A binder at this site on the single-stranded DNA-binding protein from Erysipelotrichaceae faced a mixed chemical problem. The strands and loops presented exposed backbone groups and charged side chains, which need polar partners once water is displaced, among small leucine patches suited to nonpolar contact.

Target sequence: MNQFCLVGKIASLPDLAVSKSGWKSCNVLLEVERPFTNSKGIYESDLINLEVWRGAAETLCAAARLGSWITARGRIQASRPHEREGTSNPCYTLVAEKIEYIH

Starting nanobody (VHH) sequence: QVQLQESGGGLVQPGGSLRLSCAASGSTSNFLAMGWYRQTPGNQRELVATILPGGKTNYADSLKGRFTISRENAENTVYLQMNSLKPEDTAIYYCKYWRYYFSFLTVSYWGQGTQVTVSS

Backbone model:
């Protein structure tokens, strides 16, 4: 089983990209609040990038509004690590397969 | 750690302008994003605008092009130019700063807020 589920607010507006082969995609940043406070009693958040393809990407680019809530479900895909001197960190891409627009 | 200092709030007449600033100091390397939020009593904070590395800006539809976010890279200062202010823009405006810690962990920081009041 390879599945993620996220609920969050759109923190960047996606732009539709088209590959040489005609594949449509976009990226969107999602603000996801952590379900716990830090040592100062403040809820922190993550900015999580979602990669979106084809019709879902077109719909997202047309529908996305800054601060709007969405749900996203999809898979975690291993990505080629960015090369850094002395470091080999794994990279992951969250590929959204289904997006629901809450408002 | 990062400290955020907000300024520029105040009382203004409808149709007026204000420029908010948010100066980030401390461990400001590895910048990921900055944003402005606003909050009215009894409501959750509303995301108003974000700015990303490379200068990409994003705005909430409710602003109708009246607000402009910008960043002074050398000073790690983010501005919100607010024009054509309306009574519904009355709120506490908060700055938020996201960065990487140790180059891979995301951390975020809130400012203390600055009051903007638009009334006749």
């Amino acid at each position: 089983m390879n599945q993620f589920c996220l609920v969050g607010k759109i923190a960047s507006l996606p732009d539709l990209a088209v590959s040489k082969s005609g594949w449509k995609s976009c990226n969107v940043l999602l603000e996801v609040e952590r379900p716990f406070t830090n040592s100062k009693g403040i809820y922190e958040s993550d900015l999580i990038n979602l990669e979106v393809w084809r019709g879902a990407a077109e719909t997202l680019c047309a529908a996305a509004r800054l601060g709007s809530w969405i749900t996203a479900r999809g898979r975690i895909q291993a990505s080629r690590p960015h090369e850094r001197e002395g470091t080999s960190n794994p990279c992951y891409t969250l590929v959204a397969e289904k997006i629901e627009y809450i408002h | 750690q990062v400290q955020l200092q907000e300024s520029g709030g105040g009382l203004v007449q409808p149709g007026g302008s204000l420029r908010l600033s948010c100066a980030a100091s401390g461990s400001t390397s590895n910048f990921l994003a900055m944003g402005w939020y606003r909050q009215t009593p009894g409501n959750q904070r509303e995301l108003v605008a974000t700015i990303l590395p490379g200068g990409k800006t994003n705005y909430a539809d409710s602003l109708k092009g009246r607000f402009t976010i910008s960043r002074e890279n050398a000073e790690n200062t983010v501005y919100l130019q607010m024009n054509s202010l309306k009574p519904e823009d009355t709120a506490i405006y908060y700055c938020k700063y996201w960065r990487y810690y140790f180059s891979f962990l995301t951390v975020s920081y809130w400012g203390q807020g600055t009051q903007v009041t638009v009334s006749s």

All structures were modeled, and every effect on binding was predicted from them rather than measured. Residues were numbered sequentially along each chain, not by an antibody scheme. Each round edited the best design so far, termed the reference.

In round 1, Trp98Asn pushed predicted binding sharply downward. In CDR3, the tryptophan had lain against target Glu31 and Leu47 and hydrogen-bonded to Ser45. The variant could not be placed reliably, plausibly because a small amide could not replace the broad indole surface.

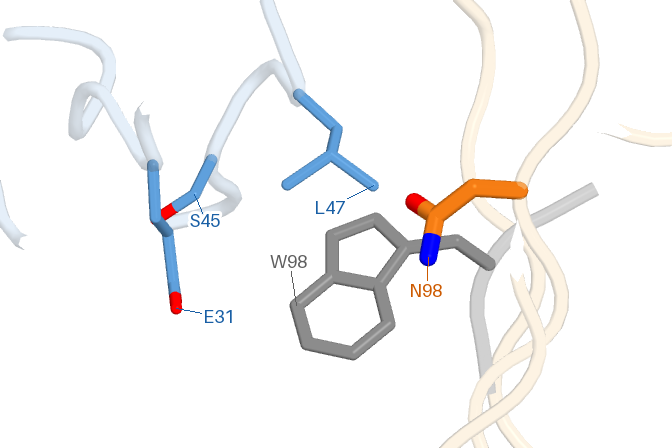
Trp98Asn with target Glu31, Ser45 and Leu47, showing the old side chain in gray, the new one in orange and target residues in blue. These views use one predicted model apiece and draw its polar contacts as dashes; the discussion ignores those that don't recur across predictions.

For the Leu52Ile variant of round 2, the predicted strength of binding persisted. This CDR2 leucine had rested against target Leu29, whereas isoleucine only grazed Leu29 and Ser12. The exact fit appeared dispensable, but the edit was not kept.

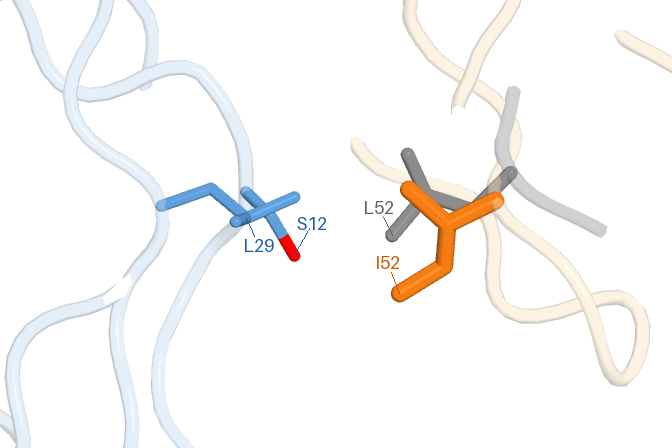
Leu52Ile beside target Ser12 and Leu29.

Lys56Arg, in round 3, was expected to come out behind the reference if tested. Both CDR2 residues formed a salt bridge with target Asp15 and a hydrogen bond to the Leu13 backbone, so the contacts did not explain the loss.

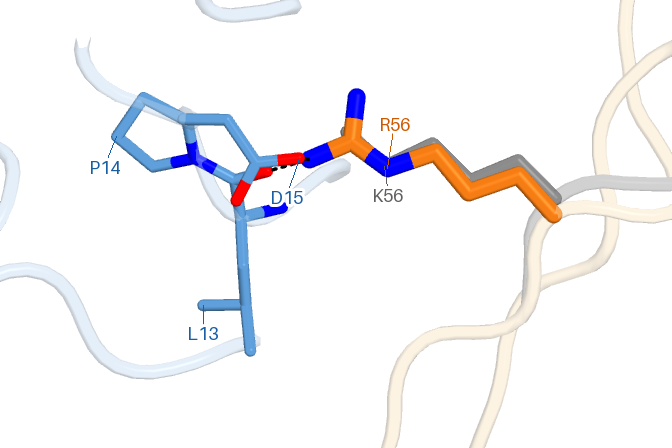
Lys56Arg near target Leu13, Pro14 and Asp15.

According to the prediction for round 4, Leu52Phe+Ser108Thr made the binder much worse at holding the target. Leu52 had contacted target Leu29, and Ser108 in CDR3 had skimmed target Glu44 and Ser45. No dependable arrangement emerged for the variant. The aromatic ring may have crowded the interface, but neither edit was isolated.

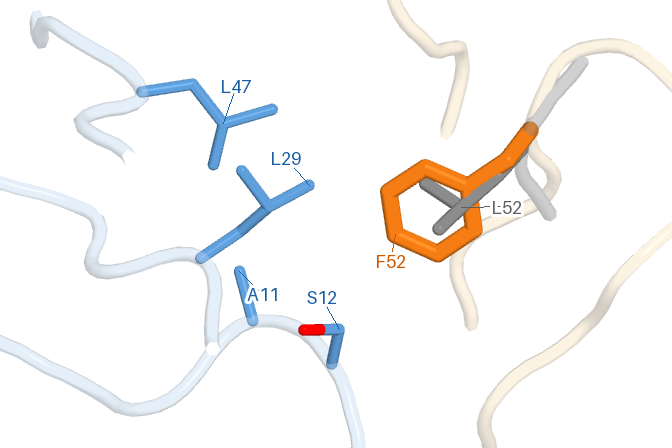
Leu52Phe with target Ala11, Ser12, Leu29 and Leu47.

In round 5, the computed affinity conferred by Leu52Met+Ser108His trailed that of the reference by a wide margin. A flexible thioether replaced the leucine by target Leu29, and an imidazole replaced the hydroxyl near target Glu44 and Ser45. The resulting complex was too uncertain to interpret, and either edit could have been responsible.

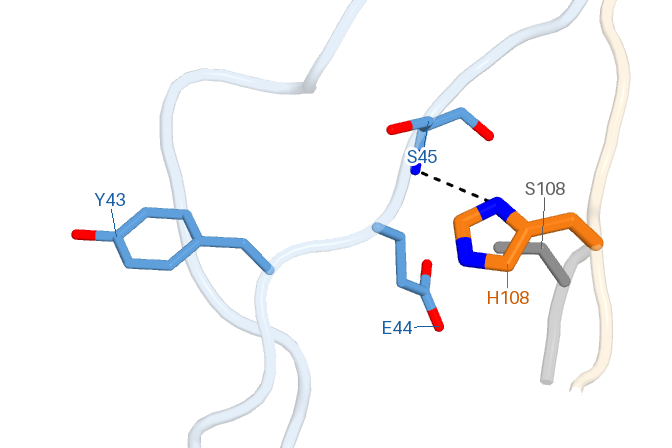
Ser108His beside target Tyr43, Glu44 and Ser45.

Ser103Ala, in round 6, basically left predicted binding where it was. The CDR3 serine had lacked a stable partner, while alanine lay against target Asn89. This small contact evidently added little, and serine stayed.

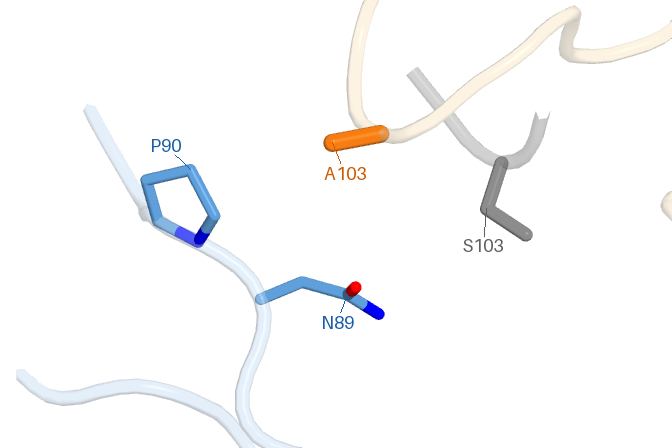
Ser103Ala near target Asn89 and Pro90, with the old binder superposed on the new pose.

For the Asn58His variant of round 7, the predicted strength of binding shrank. Like asparagine, histidine at this CDR2 position touched target Ser12, Leu13 and Leu66 and hydrogen-bonded to the Leu13 backbone. However, binder Lys56 lost its bond to that backbone, and Trp98 lost its bond to target Ser45, suggesting that the ring had shifted the binder's seating.

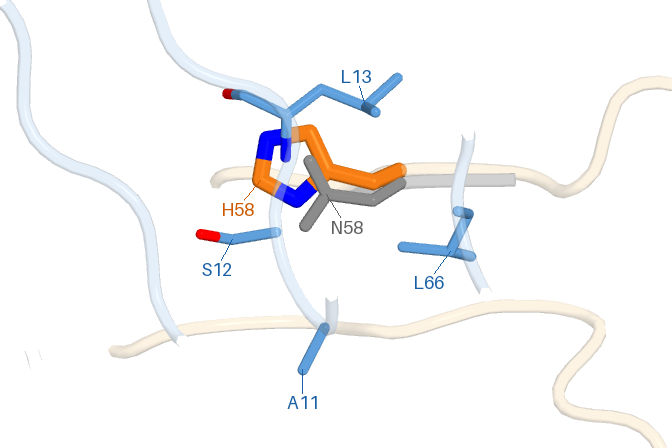
Asn58His among target Ala11, Ser12, Leu13 and Leu66.

Asn58Ser, in round 8, was predicted to come out ahead of the reference. Serine preserved the contacts with target Ser12, Leu13 and Leu66, including the backbone bond, and added a hydrogen bond to Ser12. A compact hydroxyl seemed to suit this spot, and the variant became the reference.

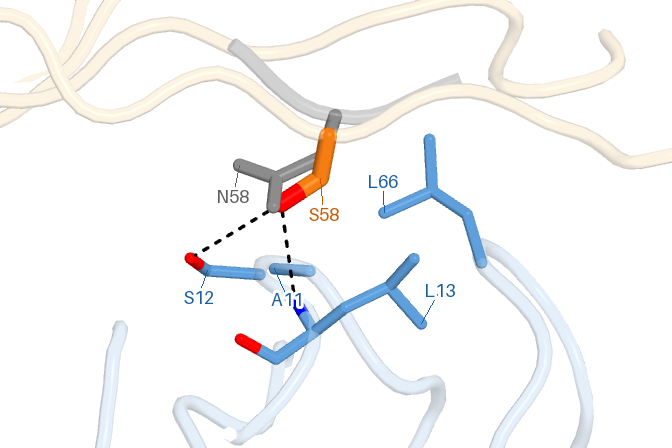
Asn58Ser among target Ala11, Ser12, Leu13 and Leu66.

According to the prediction for round 9, Tyr59Leu made the binder no better or worse at holding the target. Either CDR2 side chain only brushed target Leu13 and Leu66. Framework Leu47 lost contact with target Gly67, and binder Trp98 lost its bond to target Ser45, without evident cost. Tyrosine was retained.

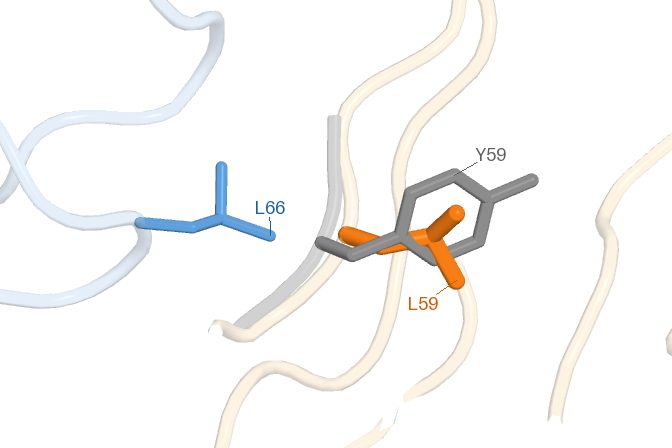
Tyr59Leu near target Leu66.

In round 10, the modeled affinity conferred by Leu32Ile roughly equaled that of the reference. Both isomers made nonpolar contact from CDR1 to target Leu47, which appeared indifferent to their branching. The edit was not adopted.

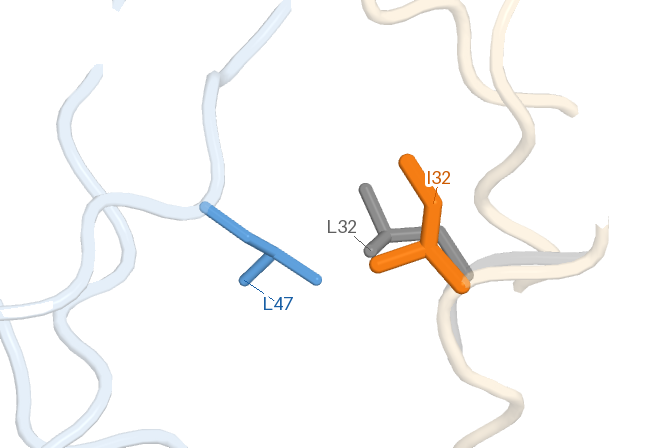
Leu32Ile beside target Leu47.

In round 11, Ser108Asn pushed predicted binding upward. Serine had scarcely reached target Glu44 and Ser45. Asparagine settled against Glu44, bonded to it through the binder backbone, and hydrogen-bonded to both the backbone and side chain of Ser45. The longer amide probably supplied the missing reach, and the edit joined Asn58Ser in the reference.

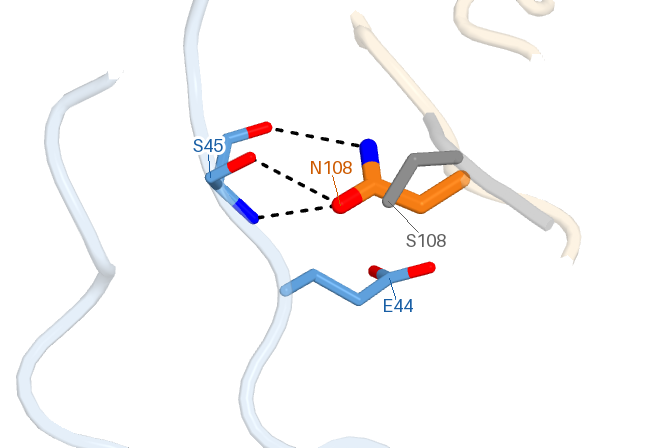
Ser108Asn with target Glu44 and Ser45.

For the Pro53Asn variant of round 12, the computed strength of binding held steady. Neither CDR2 residue engaged the target consistently. Binder Leu32 regained contact with target Leu47, to no clear benefit, and proline remained.

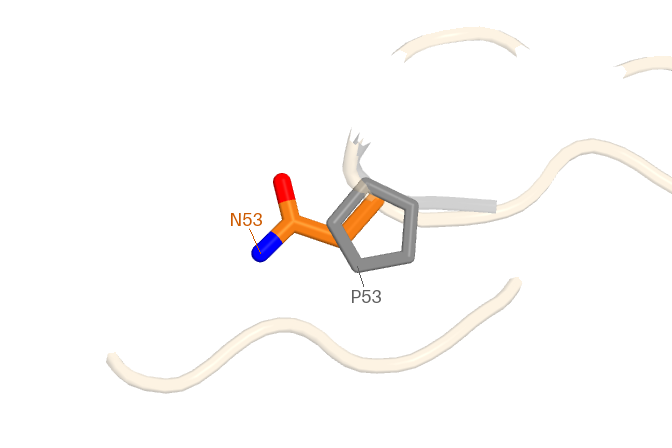
Pro53Asn, with no target residue close enough to be drawn.

Tyr59Arg+Asn108Phe, in round 13, was expected to fall far behind the reference. Arginine, like tyrosine, only skirted target Leu13 and Leu66. Phenylalanine lay against target Glu44 and Ser45 but made none of asparagine's hydrogen bonds. Binder Ser58 and Trp98 also lost their bonds to target Ser12 and Ser45, respectively, although Leu32 gained contact with target Leu47. Lost polar pairing was a likely cause, but the edits were not separated.

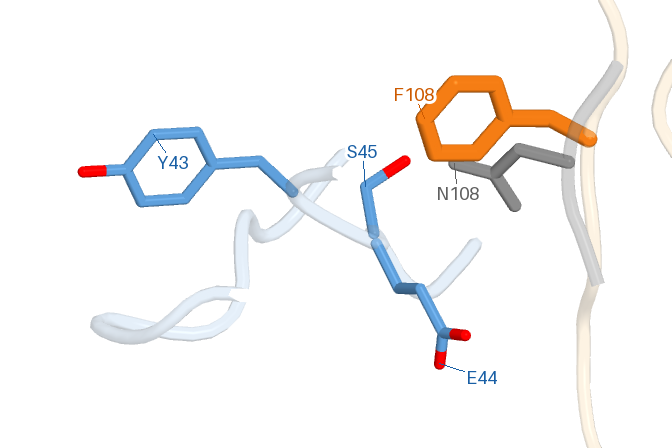
Asn108Phe beside target Tyr43, Glu44 and Ser45.

According to the prediction for round 14, Trp98Gln made the binder far worse at holding the target. Tryptophan had spanned target Glu31, Ser45 and Leu47, whereas glutamine yielded no trustworthy placement. As with asparagine, hydrogen-bonding ability alone appeared insufficient to replace the ring.

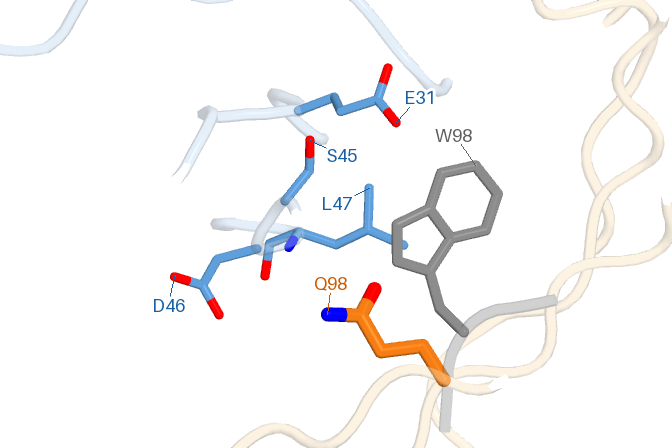
Trp98Gln with target Glu31, Ser45, Asp46 and Leu47.

In round 15, the predicted affinity conferred by Ser58Lys fell far short of that of the reference. The edit removed the serine bonded to target Ser12 and the Leu13 backbone, and left the binding geometry unresolved. Together with the histidine result, this suggested limited room at position 58, although charge may also have mattered.

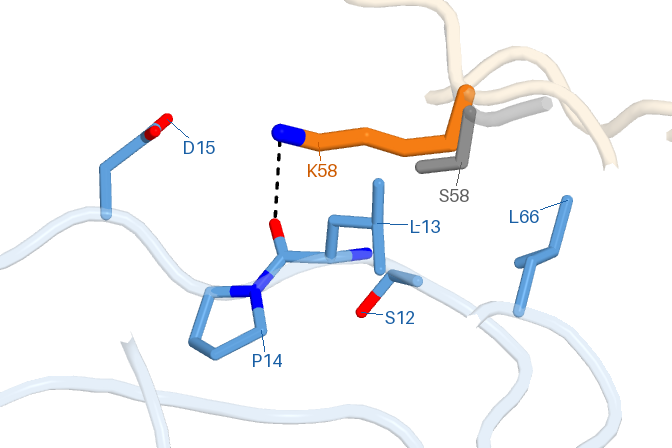
Ser58Lys near target Ser12, Leu13, Pro14, Asp15 and Leu66.

In round 16, Met34Val+Leu105Arg moved predicted binding upward. Neither methionine nor valine at CDR1 position 34 made a lasting target contact. In CDR3, Leu105 had also lacked one, and arginine brought a positive charge near target Arg34, ordinarily an unfavorable pairing. The contacts thus left the gain unexplained, and neither edit could be credited alone. Both entered the reference.

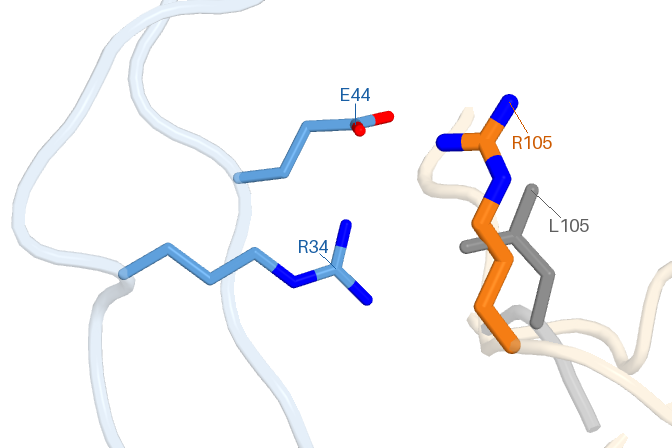
Leu105Arg near target Arg34 and Glu44.

For the Thr106Ser variant of round 17, the modeled strength of binding persisted. Serine kept the CDR3 backbone bond to target Arg34 and added hydrogen bonds to Arg34 and Asp46. These may merely have replaced bonds to water, and the edit was not kept.

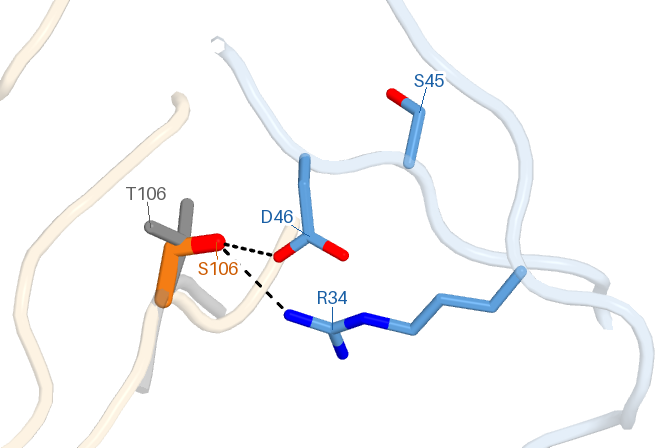
Thr106Ser with target Arg34, Ser45 and Asp46.

Phe104Leu, in round 18, was expected to come out level with the reference. Neither CDR3 side chain held a stable target contact, consistent with a peripheral role, and phenylalanine stayed.

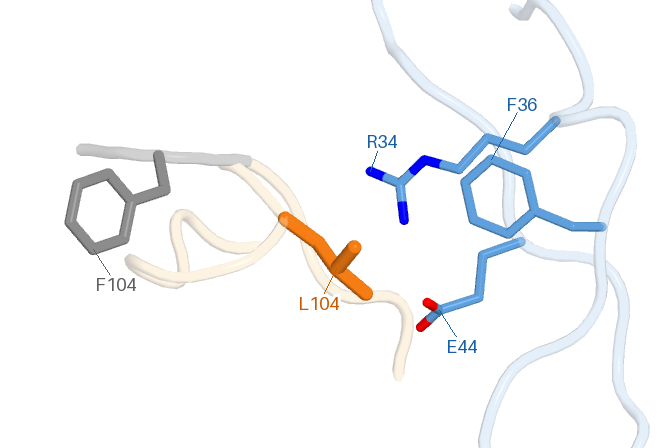
Phe104Leu near target Arg34, Phe36 and Glu44, with the old binder superposed on the new pose.

The best design overall carried Met34Val+Asn58Ser+Leu105Arg+Ser108Asn. It was predicted to bind far better than the starting nanobody, and its interface was modeled with confidence.

Final sequence: QVQLQESGGGLVQPGGSLRLSCAASGSTSNFLAVGWYRQTPGNQRELVATILPGGKTSYADSLKGRFTISRENAENTVYLQMNSLKPEDTAIYYCKYWRYYFSFRTVNYWGQGTQVTVSS

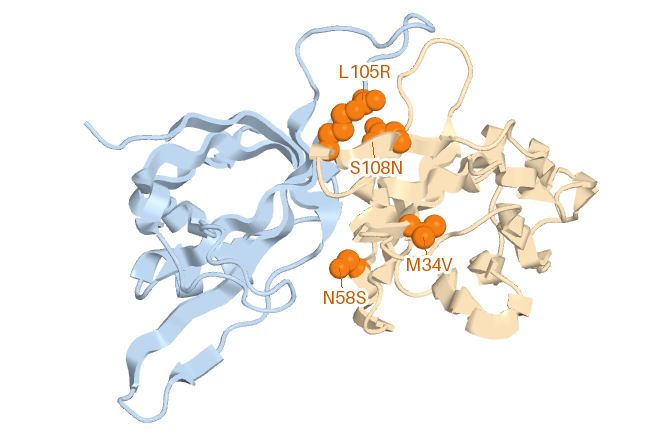
The final complex, with the target in pale blue, the binder in pale orange and side chains differing from the start as orange spheres.

Overall, the predictions favored tryptophan at binder position 98 over target Glu31 and Leu47, supported by polar residues of suitable length: a small hydroxyl at 58 for target Ser12 and Leu13, an amide at 108 for target Glu44 and Ser45, and lysine rather than arginine at 56 for target Asp15. They also favored Val34 with Arg105, assessed only as a pair, and accepted leucine or isoleucine at 32 and 52. Threonine or serine at 106 maintained the backbone bond to target Arg34.

Unedited binder residues completed the modeled interface: Tyr37 and Lys96 paired with target Glu31, Thr50 with the target Ala11 backbone, Asp61 with target Arg65, and Leu47 with target Leu66. The predictions disfavored amides at 98 and histidine or lysine at 58. On the weaker evidence of paired edits, they also argued against phenylalanine or methionine at 52, arginine at 59, and threonine, histidine or phenylalanine at 108.